Target, a bacterial nuclear transport factor 2 family protein: MNKINLMDYEEIVKVANLYLEGCQKGDSSIMKPAFHKNATINGEPIQNLFDGADEAGATNSTGRVDVLEVNNDIAVIRVTMENYFGADYVDLHMLKKFNDGWKIVAKVFTDNK

Starting minibinder, 76 residues: SRETTMRALEILIQIIDAFLRGEDVEVDLEGLTESMQRFLKQFLERARKANAAGDQDQIRKLSGFALRHFERVFMR

Computed backbone of the complex, before any changes:
Amino acid sequence: MNKINLMDYEEIVKVANLYLEGCQKGDSSIMKPAFHKNATINGEPIQNLFDGADEAGATNSTGRVDVLEVNNDIAVIRVTMENYFGADYVDLHMLKKFNDGWKIVAKVFTDNK
Amino acid sequence: SRETTMRALEILIQIIDAFLRGEDVEVDLEGLTESMQRFLKQFLERARKANAAGDQDQIRKLSGFALRHFERVFMR
């Protein structure tokens, strides 16, 4: 079965947009619902992302989401972000669907320059 | 270049030191990469706003973030 459930696709994009808005506004309370509580960022606790967003404050960053794979209750997305404190980033996010919805369980990222 | 990166770091530290004293600073960004200039300009903008508001806690938070961000992006 190669079908992608439209509701799953739309929910995954909503989750990714919570992350992007949290980065843009510098407000971890916006992005926290998108993440599993035990999520990681480059192999470290996700709290490092939350602290960083709050410390940075609002940015002039913009971002784009590409859904790379959705298979039952797992997904991979790519997030491309430009001008986050003068740097551009590419993320891969691994997601899983839990009883309370889709959550990011791991973010890995690199700068583009 | 490593020389350009170290110059950008010196400018960042100069900015941080001034704002931790509640002072503003003028810096010359000529010769830095476009990315370094964007970074330093955004930091200056935020630090100036916090300084005008008298918000030294925000200046300390911004400074910590800026040093970690610089290291991650421009250093290895």
């Amino acid at each position: 079965m190669n079908k992608i459930n439209l509701m799953d696709y739309e929910e995954i994009v909503k989750v990714a947009n919570l992350y992007l808005e949290g980065c843009q506004k510098g407000d971890s309370s916006i992005m926290k619902p998108a993440f599993h509580k035990n999520a990681t960022i480059n192999g470290e606790p996700i709290q490092n992302l939350f602290d960083g967003a709050d410390e940075a404050g609002a940015t002039n960053s913009t971002g784009r989401v590409d859904v790379l794979e959705v298979n039952n209750d797992i997904a991979v997305i790519r997030v491309t972000m430009e001008n986050y404190f003068g740097a551009d980033y590419v993320d891969l996010h691994m997601l899983k669907k839990f009883n309370d919805g889709w959550k990011i369980v791991a973010k890995v990222f690199t700068d583009n320059k | 270049s490593r020389e350009t990166t170290m110059r950008a770091l010196e400018i960042l530290i100069q900015i941080i030191d001034a704002f931790l004293r509640g002072e503003d600073v003028e810096v010359d960004l000529e010769g830095l990469t476009e990315s370094m200039q964007r970074f330093l300009k955004q930091f200056l903008e935020r630090a100036r706003k916090a300084n005008a508001a008298g918000d030294q806690d925000q200046i300390r938070k911004l400074s910590g973030f800026a040093l970690r961000h610089f290291e991650r992006v421009f250093m290895r």

The site on the target takes in a helix (G52, D54, E55, A56), the loop after it (G57 to N60), two strands and their connecting turn (N83 to Y89), and D111 on another strand. The starting binder cannot be placed on the target with confidence. All structures and outcomes here are computed, and none has been confirmed by experiment. Each step mutates the incumbent, the best binder so far, and is judged against it.

## Step 1: Position 65

Before F65->W goes on the order sheet, is it predicted to hurt binding? Yes, modelled binding suffers. The mutation enlarges a ring on binder helix 3, but neither version has a reliable placement, so contacts cannot explain the loss.

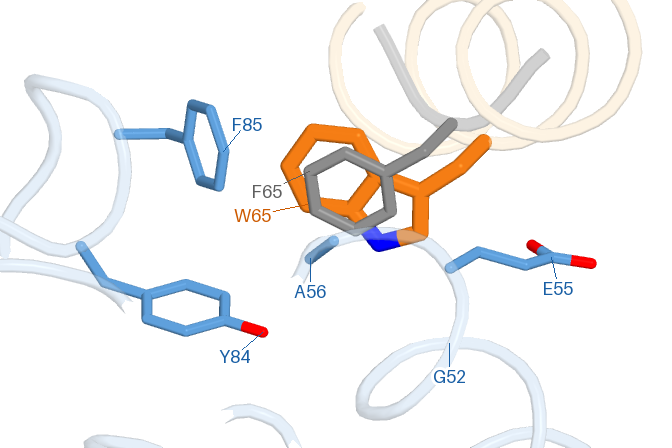
F65->W near target G52, E55, A56, Y84 and F85, with the old side chain gray, the new one orange and target residues blue. Throughout, dashed lines are the polar contacts of just the one model drawn; the discussion ignores those that don't recur across predictions.

## Step 2: Positions 39 and 43

Is F39->A + F43->R a help, a hindrance or neither? A predicted hindrance. Binder helix 2 loses two aromatic rings and gains a charge. Less hydrophobic surface may be the cause, but placement stays uncertain and neither mutation can be singled out.

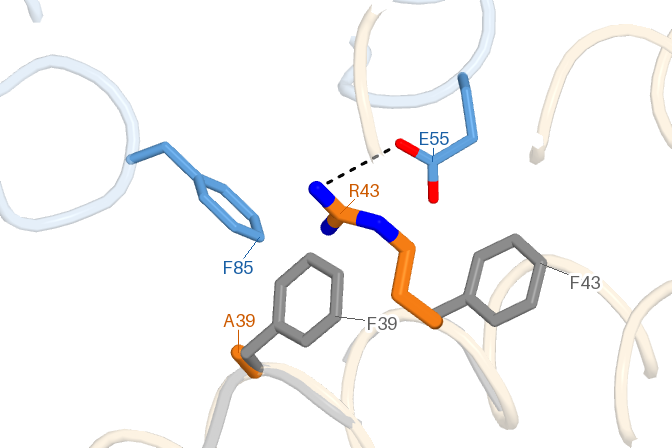
F39->A + F43->R near target E55 and F85, with the old binder laid onto the new pose.

## Step 3: Position 43

Should F43->I count as a gain-of-binding variant? Yes, it gains predicted binding and becomes the incumbent. The binder now takes a defined position, with I43 against target F85. A compact, branched hydrophobe may fit beside that ring better than phenylalanine does.

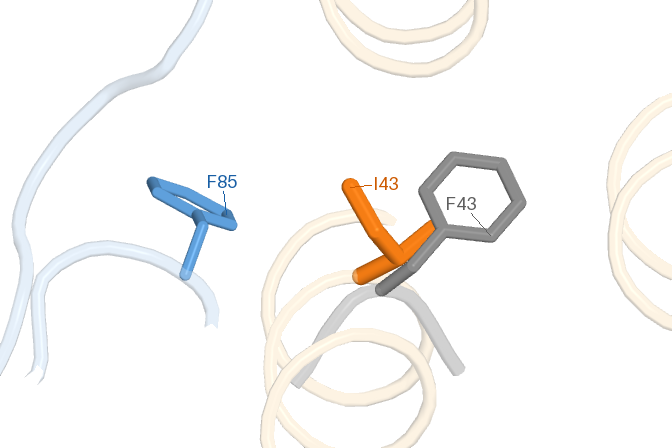
F43->I beside target F85.

## Step 4: Positions 46 and 65

Does R46->L + F65->W leave predicted affinity unchanged? No, computed affinity rises sharply, and both mutations carry forward. On binder helix 2, L46 keeps arginine's contact with target F85 and adds G57. W65 keeps target E55, A56, Y84 and F85 and adds G52. Binder H69 and R72 lose target Y89 and F109, respectively. Broader nonpolar packing may explain the gain, but neither mutation earns sole credit, and W65 alone fares worse in the starting background.

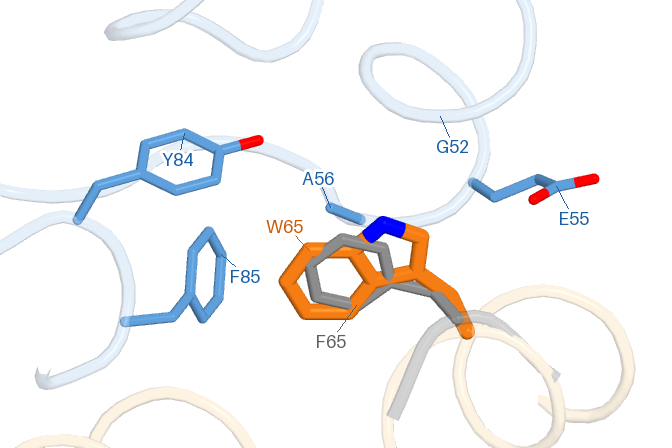
F65->W among target G52, E55, A56, Y84 and F85.

## Step 5: Position 46

True or false: L46->F would outperform the incumbent? False, it is predicted to fall far behind. Leucine rests against target G57 and F85, whereas the variant has no dependable placement. The rigid ring is plausibly too bulky for that space.

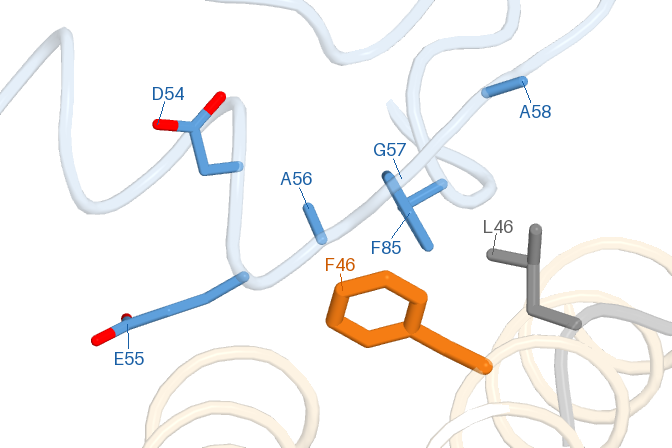
L46->F near target D54 to A58 and F85.

## Step 6: Position 76

Is it true that R76->M would leave predicted binding unaffected? No, modelled binding drops steeply. The binder's terminal arginine forms a salt bridge with target D111, while neutral methionine only grazes target K113. The lost charge pairing is the likely cost.

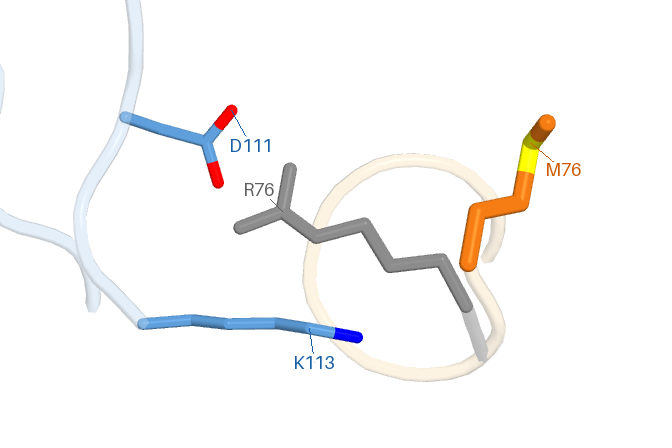
R76->M near target D111 and K113.

## Step 7: Position 38

Before ordering R38->Q, should we expect it to hurt binding? No, it is predicted to help, and it joins the incumbent. Arginine on binder helix 2 brushes target N83, and glutamine brushes N83 and G86. Such faint contacts leave the gain unexplained.

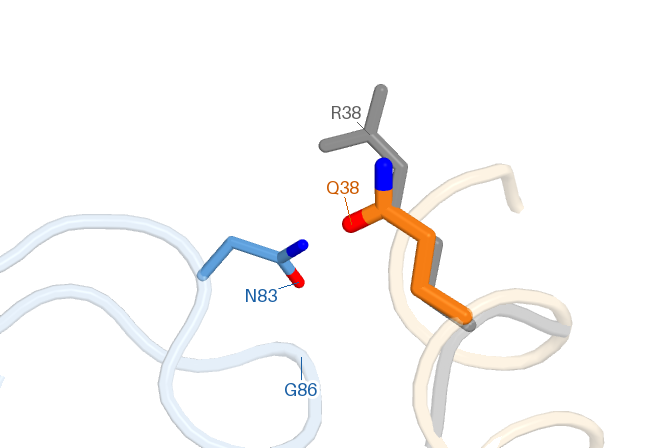
R38->Q near target N83 and G86.

## Step 8: Positions 46, 58 and 65

What is the verdict on L46->N + Q58->K + W65->F: help, hindrance or neither? A predicted help, so all three carry forward. N46 trades leucine's packing for hydrogen bonds to the backbone of target A56 and A58, a role that suits a short amide. On binder helix 3, K58 keeps a backbone hydrogen bond to target D54 but loses the one to E55, and F65 gives up only target G52. Binder S35 shifts from touching target G86 to hydrogen bonding with its backbone. The new bonds may outweigh the losses, though the mutations' shares cannot be separated.

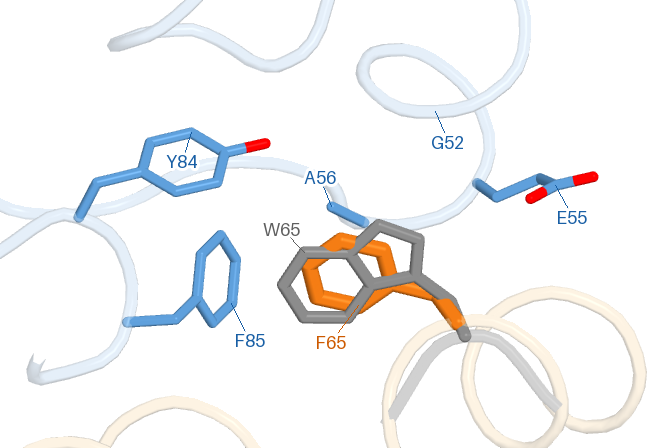
W65->F among target G52, E55, A56, Y84 and F85.

## Step 9: Positions 62, 65 and 76

Is L62->E + F65->K + R76->Y a gain-of-binding variant? No, it loses predicted binding heavily and can no longer be placed reliably. In the incumbent, L62 meets target A56, F65 spans the target's helix and turn, and R76 pairs with target D111. Charging two nonpolar positions and removing the salt bridge could each contribute.

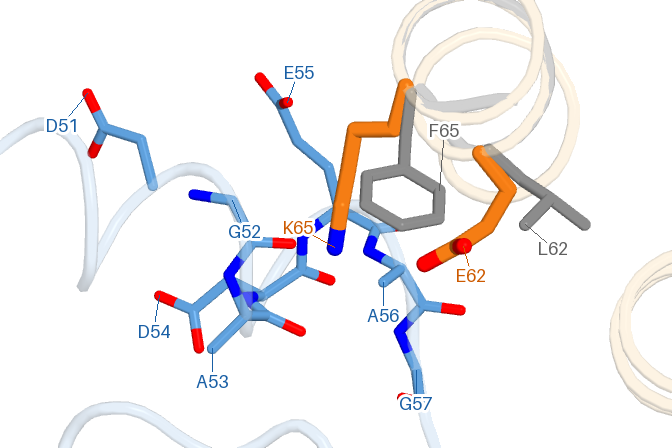
L62->E + F65->K near target D51 to G57, with the variant laid onto the earlier design's pose.

## Step 10: Position 39

Does F39->I leave predicted affinity intact? No, computed affinity drops. Both side chains lie against target F85. Binder Q38 loses target N83, while binder H69 and V73 gain contacts with target Y89 and K113. These changes give no clear cause, though isoleucine's branch next to the backbone may fit poorly here.

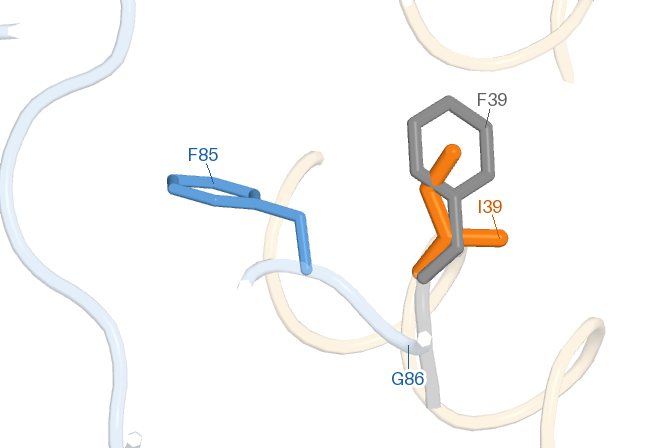
F39->I beside target F85 and G86.

## Step 11: Positions 42, 43 and 65

Would Q42->R + I43->T + F65->A leave predicted binding unaffected? No, modelled binding falls sharply, and the binder's position becomes uncertain. Q42 hydrogen bonds to the backbone of target A58 and N60, and all three original residues touch target F85. Stripping the cover from that ring probably matters, but no single mutation can be blamed.

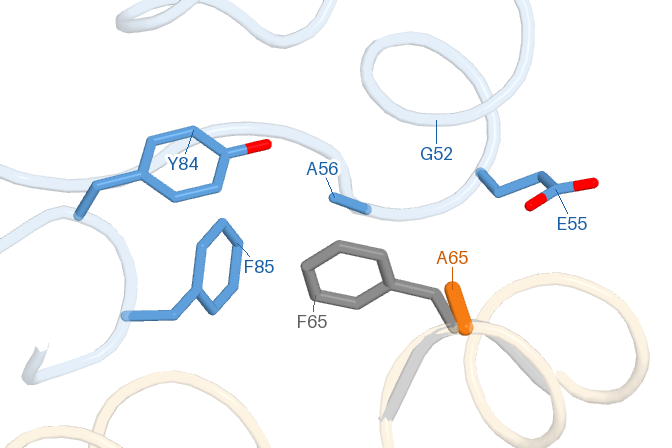
F65->A near target G52, E55, A56, Y84 and F85, with the variant laid onto the earlier design's pose.

## Step 12: Position 76

True or false: R76->K would beat the incumbent? False, the two are predicted to roughly tie, and arginine stays. Lysine preserves the salt bridge to target D111. Set beside methionine, this suggests that positive charge is what counts.

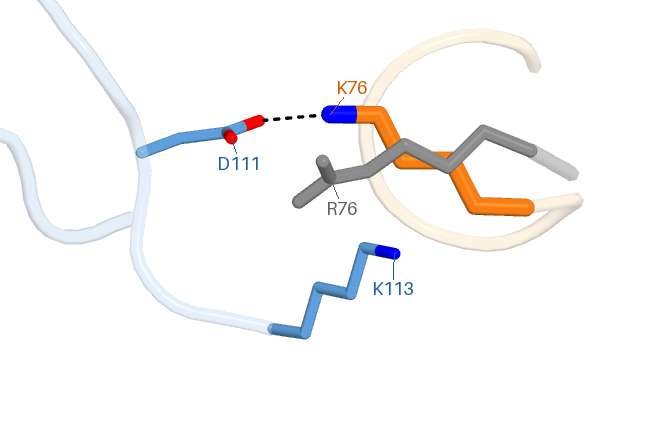
R76->K near target D111 and K113.

## Step 13: Position 72

Before R72->L goes on order, is it expected to hurt binding? No, the prediction is essentially neutral, and R72 remains. Arginine on binder helix 3 skims target Y89, and leucine skims target D111, so the position appears peripheral.

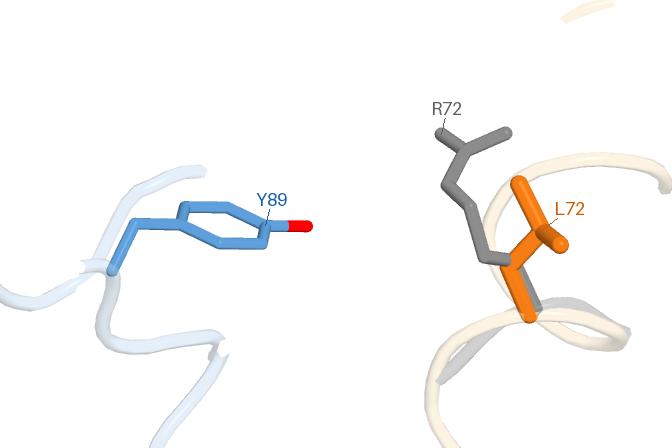
R72->L near target Y89.

## Step 14: Position 39

Is F39->L a help, a hindrance or neither? Neither, by prediction, so F39 stays. Leucine keeps the contact with target F85. A ring seems unnecessary, and the contrast with isoleucine points to side-chain shape.

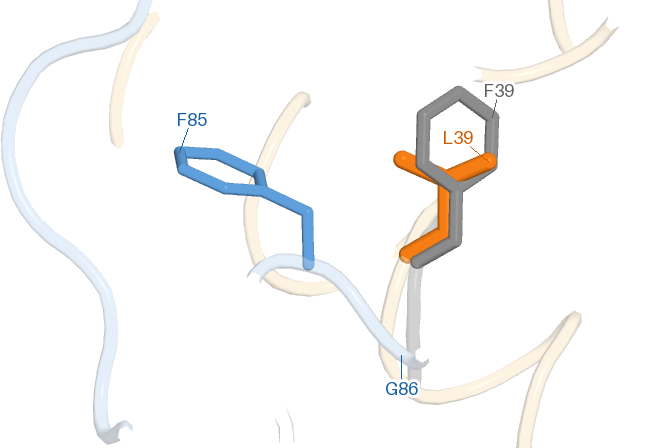
F39->L beside target F85 and G86.

## Step 15: Position 69

Should H69->L be considered a gain-of-binding variant? No, predicted binding is about level, and histidine stays. Leucine still touches target F85 but loses the hydrogen bond to its backbone and the contact with Y84. Binder Q38 and V73 also lose target N83 and A87. New packing by binder F65 and R72 against target G52 and F109 may compensate.

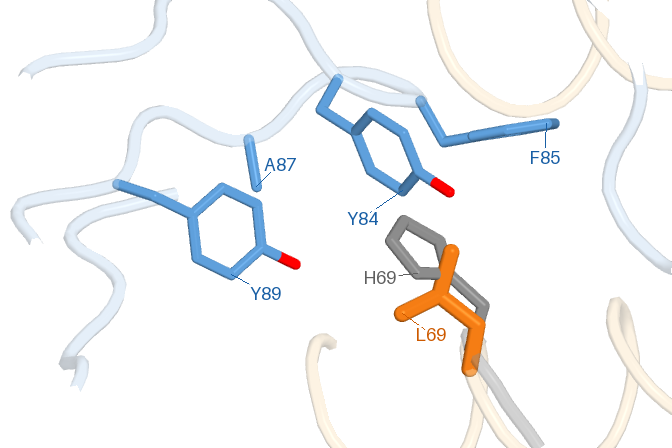
H69->L near target Y84, F85, A87 and Y89.

## Step 16: Positions 38, 43 and 46

Does Q38->E + I43->A + N46->K leave predicted affinity intact? No, computed affinity plunges. Position 38 shifts from target N83 to G86, and A43 scarcely reaches target F85. K46 keeps the backbone bonds to target A56 and A58 and adds contact with F85, but binder Q42 loses its bonds to target A58 and N60 and its contact with T59. Thinner packing at 43 and a displaced Q42 are plausible causes, neither tested alone.

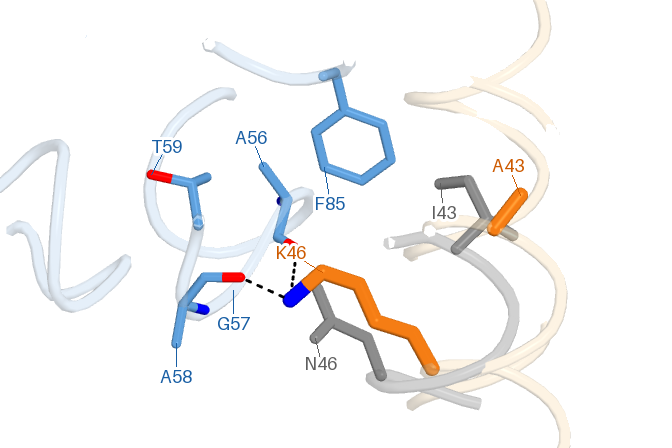
I43->A + N46->K near target A56 to T59 and F85.

## Step 17: Position 58

Is it true that K58->R would leave predicted binding unaffected? Yes, it is essentially unaffected in the model, and lysine stays. Arginine keeps the backbone bond to target D54 and adds a backbone bond and packing at E55. Extra contacts need not improve a design.

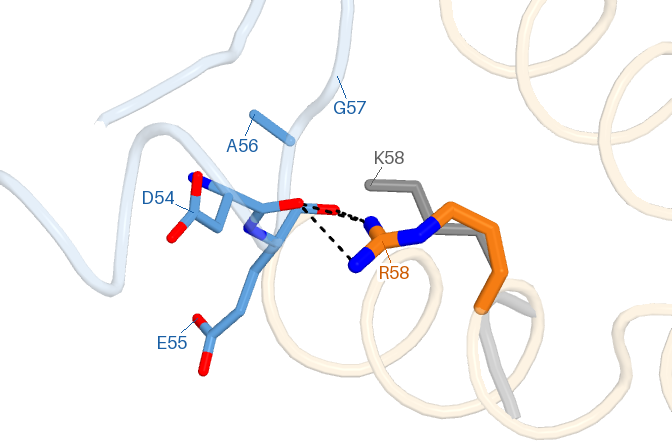
K58->R near target D54 to G57.

## Step 18: Position 35

True or false: S35->N would outperform the incumbent? False, the prediction is about a tie, so serine remains. On binder helix 2, asparagine replaces a hydrogen bond to the backbone of target G86 with simple contact, suggesting that this bond is dispensable.

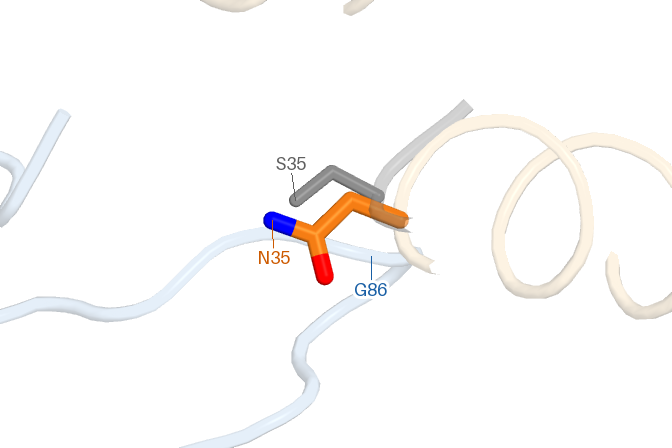
S35->N beside target G86.

## What the target wants

The best design overall comes from step 8: SRETTMRALEILIQIIDAFLRGEDVEVDLEGLTESMQQFLKQILENARKANAAGDQDKIRKLSGFALRHFERVFMR

It differs from the start by R38->Q + F43->I + R46->N + Q58->K, has a confidently modelled interface, and is predicted to bind far better.

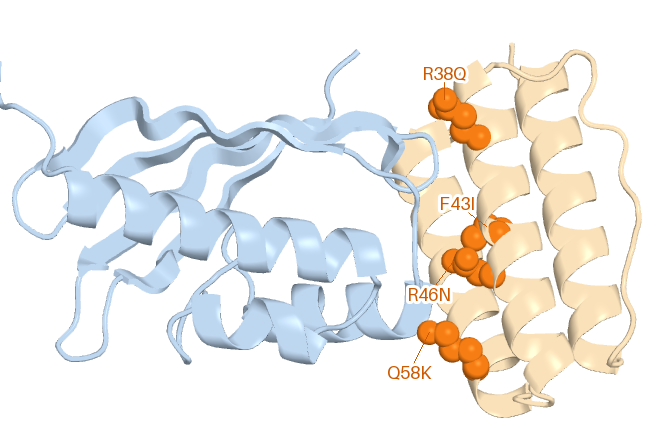
The whole final complex, with the target pale blue, the binder pale orange and the side chains that differ from the start as orange spheres.

The predictions favor a hydrophobic cradle around target F85: phenylalanine or leucine at binder position 39, isoleucine at 43, and an aromatic ring at 65, which joins binder L62 against target A56. Beside it, they favor the binder amides Q42 and N46, which hydrogen bond to the target backbone at A56, A58 and N60, although the evidence for 42, 62 and N46 comes only from combined mutations. They also favor glutamine over arginine at 38, and arginine or lysine at 76 to meet target D111. Binder positions 35, 58, 69 and 72 each tolerate the single substitution tried.

The predictions argue against isoleucine at 39, phenylalanine at 43 or 46, an uncharged residue at 76, and combinations that put small, polar or charged side chains into the hydrophobic cradle.